Biochemist: The target is an archaeal nickel-responsive regulator, possibly just one domain of it, and the binder is an 89-residue minibinder.

Target: MKGEEGTKGKEARIVSISLTDSMLKEIDELQKEFGFSGRSEVIRAGIRMLLTDRIEKERLAGSIGCVLIVTHDEEDEASTKIKLRYEDIIKTHLHCKLKNKKCLELFVIEGDAEKVKDMTREFQANEGMEHVRLIMA

Starting binder: QREREREKEELIKELLEEAKELLKEAIDYFEDEEENGSDDESAELFEALLQAVIAFIIKIVRIMSKYTMDIDIDEDGDWKIKIKNKKSQ

Where is the site?

Structural biologist: It centres on the target strand running from Lys91 to Lys99, with Val67, Ile69, Leu106 and Val108 on neighbouring strands. The binder's first strand pairs with it, while two binder helices cover the adjoining side chains. Every structure and outcome here comes from computation, with no assay behind it.

Biochemist: What does the first trial, E25I/M69Q, do to the starting binder?

Structural biologist: Predicted affinity falls. Binder Glu25 has no lasting target contact, but Met69 rests against target Thr92 and makes backbone hydrogen bonds to Lys91 and His93. The variant cannot be placed reliably, and this trial cannot separate the substitutions.

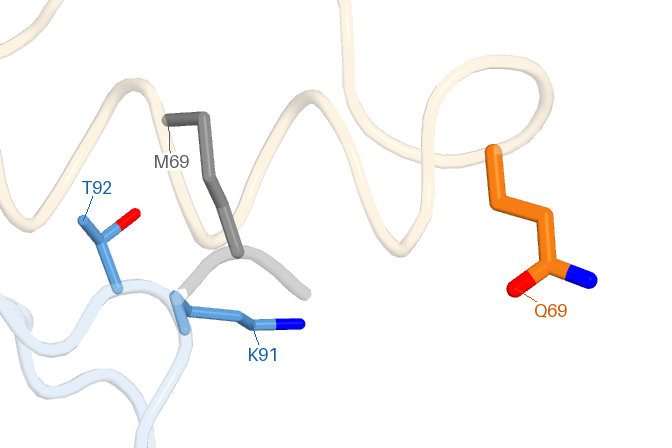
M69Q overlaid on the earlier pose, with the old side chain gray, the new one orange and target Lys91 and Thr92 blue. Throughout, dashed lines are the polar contacts of just the one model drawn; only those that persist from model to model count as bonds in the text.

Biochemist: And T68V alone?

Structural biologist: It underperforms in silico. Binder Thr68 lies against target Lys91. Valine is similar in size but lacks the hydroxyl, so polarity may matter here, though the variant's pose is too uncertain to show why.

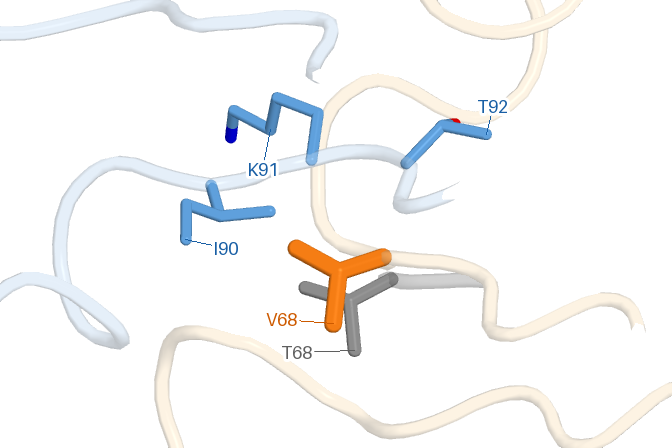
T68V overlaid on the earlier pose, beside target Ile90, Lys91 and Thr92.

Biochemist: What about F30M/E34P/D40E?

Structural biologist: That is predicted to be neutral. In the binder's loop, methionine takes over phenylalanine's hydrophobic contact with target Leu98, and proline gives up only a faint touch on Asn100. Position 40 is no longer near the like charge of target Glu33, and binder Ile54 reaches Leu106, without net benefit.

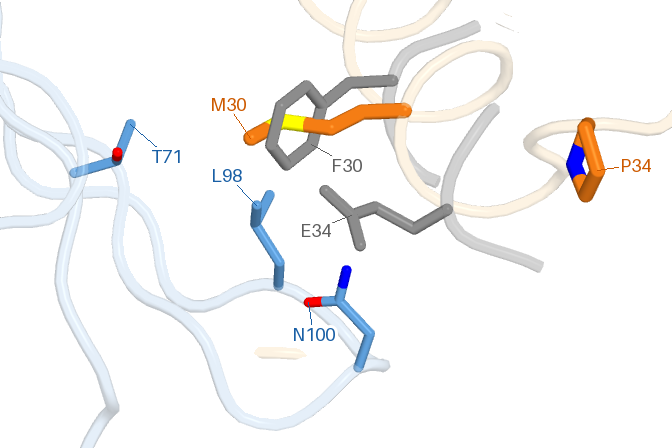
F30M and E34P with target Thr71, Leu98 and Asn100.

Biochemist: How does I58E/I73A/K86Q fare?

Structural biologist: It is a predicted loss, with no dependable pose. Binder Ile58 meets target Val67 and Ala137, and Ile73 meets Leu94 and Cys96. Putting a charge in one greasy contact and shrinking the other could outweigh any relief from removing binder Lys86's charge near target Lys91.

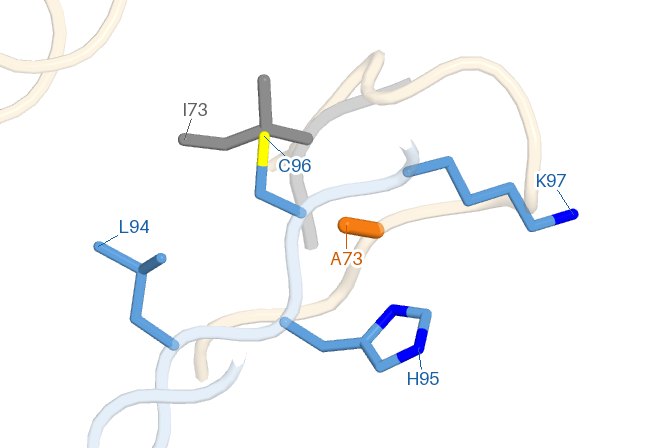
I73A overlaid on the earlier pose, with target Leu94, His95, Cys96 and Lys97.

Biochemist: And F30Y/E31D/I58L?

Structural biologist: Predicted affinity is about unchanged. Binder Tyr30 still covers target Leu98, and Leu58 keeps Val67 and Ala137. Asp31 stays against target Lys99 but loses glutamate's hydrogen bond to its backbone. The hydrophobic contacts seem to tolerate similar side chains.

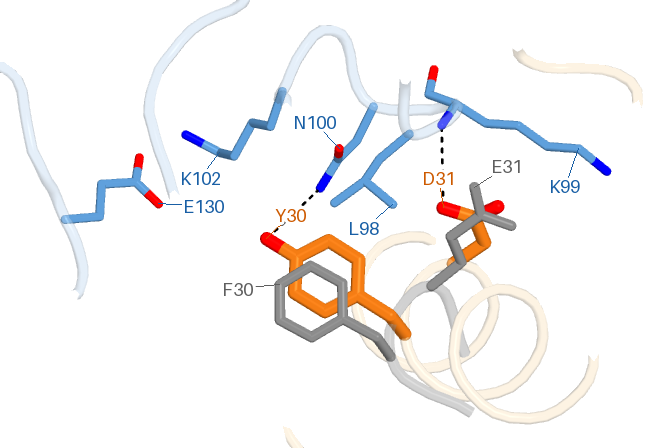
F30Y and E31D with target Leu98, Lys99, Asn100, Lys102 and Glu130.

Biochemist: What happens with L50F/V61A/K84P?

Structural biologist: The set is predicted to be deleterious. On the binder's second helix, Leu50 contacts target Ile69, and Val61 contacts Lys91 and Val108. Binder Lys84 only grazes target Glu87. Crowding, a cavity or proline disturbing the second strand could each contribute, but no trustworthy pose emerges.

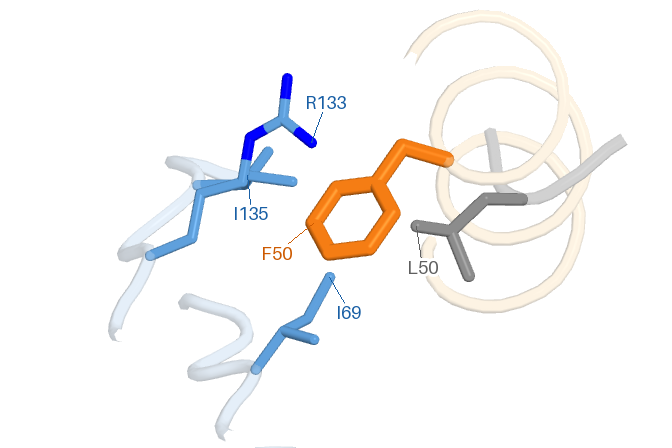
L50F overlaid on the earlier pose, near target Ile69, Arg133 and Ile135.

Biochemist: What of Q51G/I73V/N85P?

Structural biologist: Predicted affinity rises sharply, and this replaces the start as the current lead. Binder Val73 retains isoleucine's contacts with target Leu94 and Cys96, and the backbone bonds to His95 and Lys97. Gly51 drops a marginal contact with target Ile135, and position 85 stays off the interface. The contacts don't explain the gain or single out a substitution.

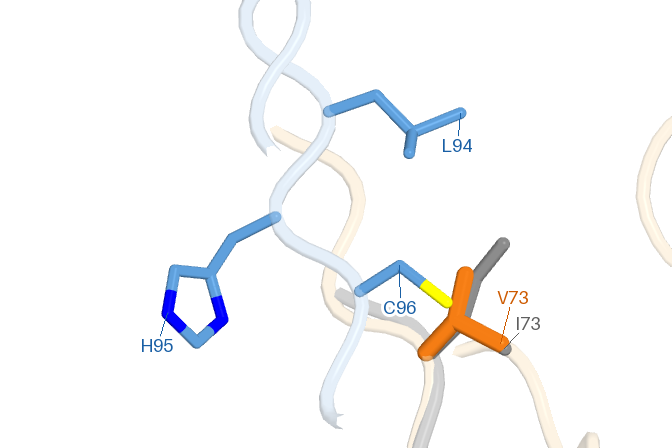
I73V with target Leu94, His95 and Cys96.

Biochemist: On that background, what does S38Y/T68V/K86S do?

Structural biologist: It brings a large predicted loss. Binder position 38 stays clear of the target, Val68 still touches target Lys91, and Ser86 removes a like charge near that lysine. Nothing there looks harmful, but T68V is a suspect given its earlier result alone.

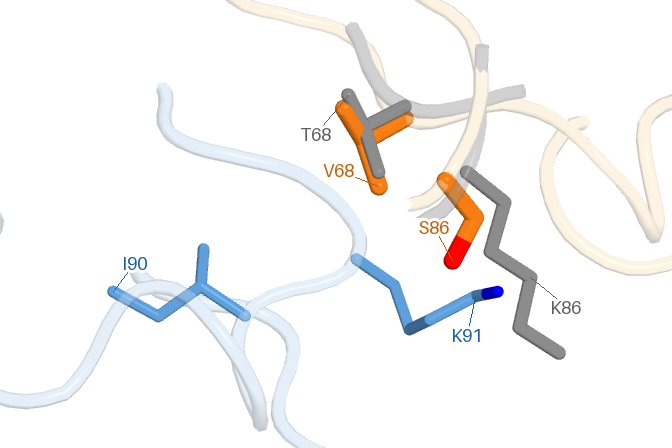
T68V and K86S near target Ile90 and Lys91, with the old binder overlaid on the new pose.

Biochemist: And D74E in the binder's first strand?

Structural biologist: It badly underperforms the current lead in silico. Binder Asp74 only brushes target Lys97, and glutamate keeps the charge while adding a methylene. Length may matter, but the variant has no reliable placement, so the cause stays open.

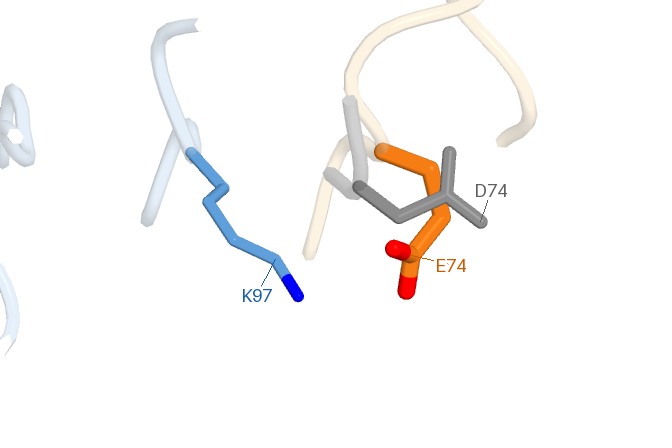
D74E beside target Lys97.

Biochemist: What about E31D by itself?

Structural biologist: It is a predicted gain and becomes the current lead. The shorter side chain gives up the hydrogen bond to target Lys99's backbone. Meanwhile binder Asp32 hydrogen-bonds to target Asn100, Phe30 reaches Lys102, and Leu23 reaches Cys96, so the loop may settle better. Its earlier neutral result came with other substitutions and a different background.

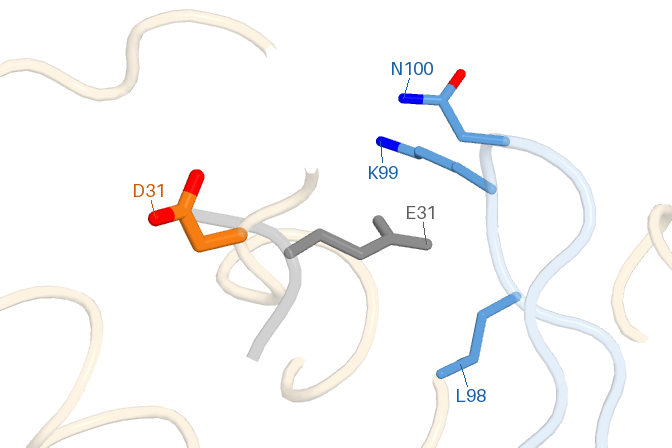
E31D with target Leu98, Lys99 and Asn100.

Biochemist: How does E47D/K86M compare?

Structural biologist: Predicted affinity falls steeply. Binder Glu47 forms a salt bridge with target Arg133, which aspartate loses, presumably through shorter reach. Met86 replaces a like-charge pairing with packing against target Lys91. The binder loop also touches Lys99 again while releasing Asn100 and Lys102. The salt bridge is a plausible cause, though neither substitution is isolated.

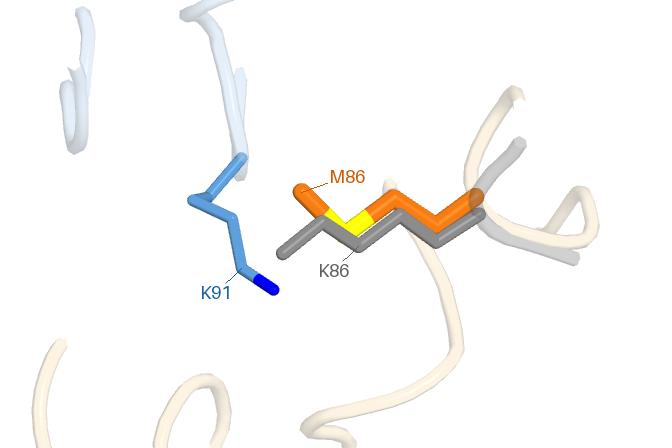
K86M beside target Lys91.

Biochemist: And I27V/S65P?

Structural biologist: The pair outperforms in silico and is carried forward as the current lead. Val27, on the binder's first helix, keeps target Leu98 but lets go of Cys96. Unlike serine, Pro65 engages the target, through a backbone hydrogen bond to Lys91, and binder Trp79 now meets Leu94. Proline may stiffen the loop before the pairing strand, but either substitution could be responsible.

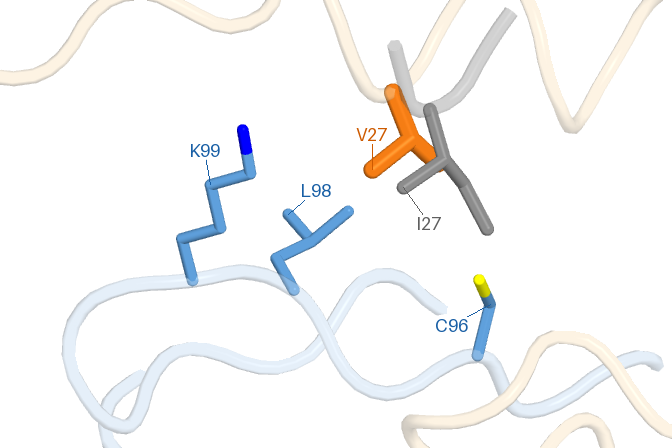
I27V with target Cys96, Leu98 and Lys99.

Biochemist: What does D31N/T68V/M69Q give?

Structural biologist: A large predicted loss, with no credible pose. Binder Asp31 has no persistent target contact, whereas Thr68 and Met69 sit against target Lys91 and Thr92, making those substitutions likelier causes.

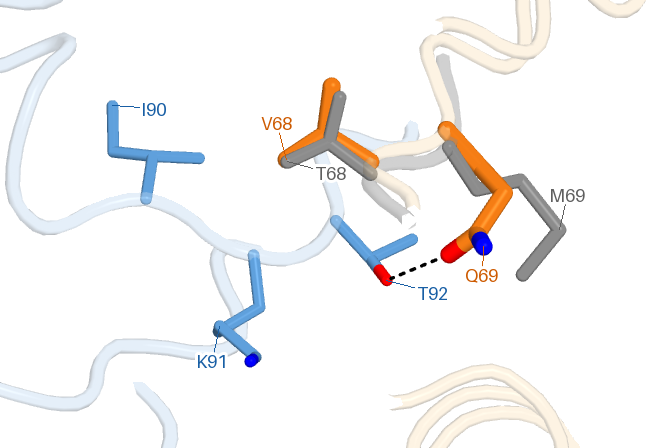
M69Q and T68V with target Ile90, Lys91 and Thr92.

Biochemist: And T68V/M69Q, keeping Asp31?

Structural biologist: That is also predicted to be strongly deleterious, and the pose is again unresolved. Changing these binder strand residues is therefore enough without D31N.

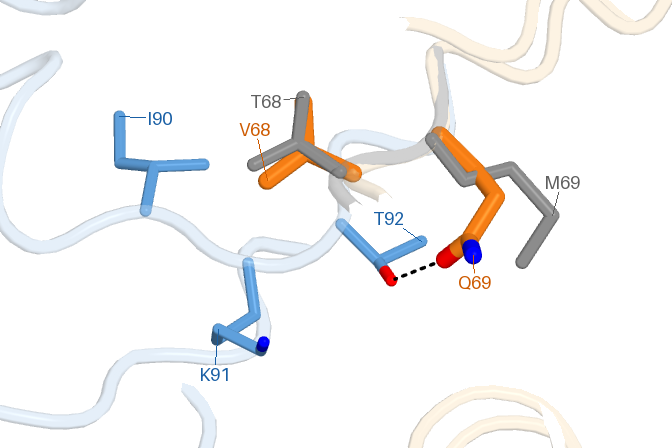
The M69Q and T68V pair near target Ile90, Lys91 and Thr92.

Biochemist: What about M69Q alone?

Structural biologist: Predicted affinity falls far below that of the current lead. Binder Gln69 preserves the backbone bonds to target Lys91 and His93, but exchanges methionine's packing against Thr92 for a hydrogen bond. That bond probably cannot repay the lost hydrophobic contact and the cost of stripping water from an amide.

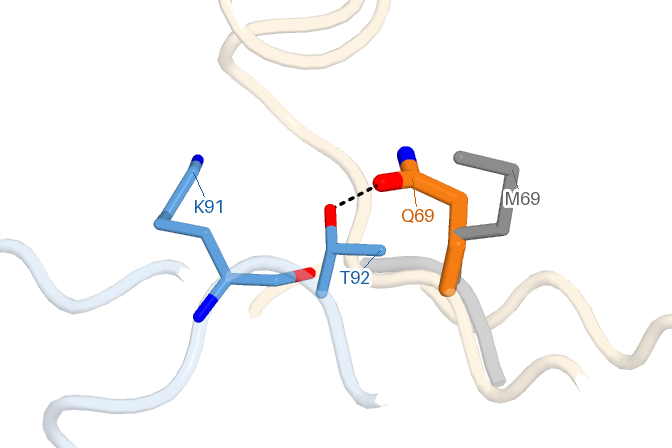
M69Q with target Lys91 and Thr92.

Biochemist: And E34N/M69Q?

Structural biologist: It too underperforms by a wide margin in silico. Binder Asn34 skims target Lys102 as well as Asn100, and Gln69 again hydrogen-bonds to Thr92. Binder Tyr67 gains a backbone bond to target Lys91, while Leu50 loses Leu106 and Ile54 loses Ile69. M69Q could account for the loss by itself.

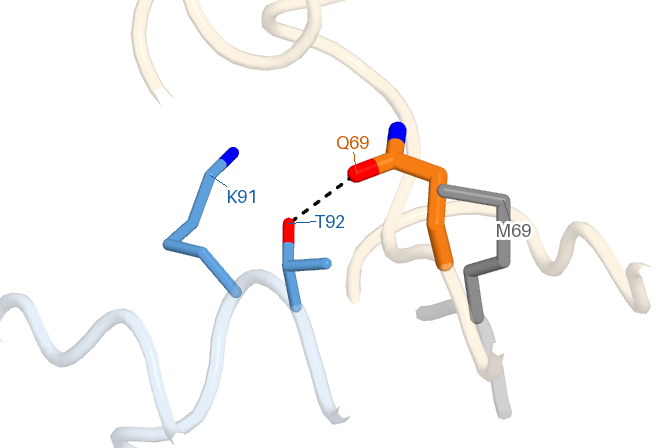
M69Q in the E34N/M69Q variant, beside target Lys91 and Thr92.

Biochemist: Which design comes out best overall?

Structural biologist: The one carrying I27V/E31D/Q51G/S65P/I73V/N85P. Its predicted affinity is far above the start's, and its interface is modelled with confidence.

Final binder: QREREREKEELIKELLEEAKELLKEAVDYFDDEEENGSDDESAELFEALLGAVIAFIIKIVRIMPKYTMDIDVDEDGDWKIKIKPKKSQ

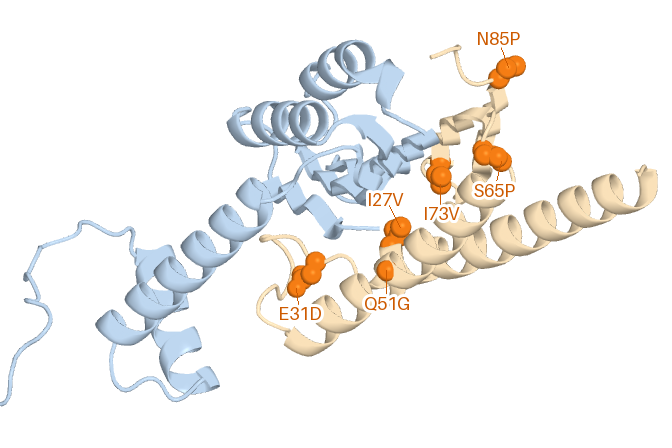
The final complex, with the target pale blue, the binder pale orange and side chains that differ from the start as orange spheres.

Biochemist: So what does this target want from a binder?

Structural biologist: The predictions favor a strand whose residues 69, 71 and 73 pair with the backbone of target Lys91, His93, His95 and Lys97. They favor threonine at binder position 68, methionine at 69 against target Thr92, and branched hydrophobic residues at 71 and 73 over Leu94 and Cys96.

Around that strand, binder positions 23, 27 and 30 supply hydrophobic cover for target Leu94, Cys96 and Leu98. Aliphatic residues at 50, 54, 57, 58 and 61 cover the patch around target Val67, Ile69, Leu106 and Val108. At the margins, the best model has binder Glu47 and Asp70 bridging to target Arg133 and Lys83, with aspartate at 31 and proline at 65 in the loops.

The predictions most clearly disfavor T68V, M69Q and D74E, each unfavorable alone. Shortening Glu47, charging position 58 and resizing 50 or 61 also look risky, as does alanine at 73, though that evidence comes only from combined substitutions.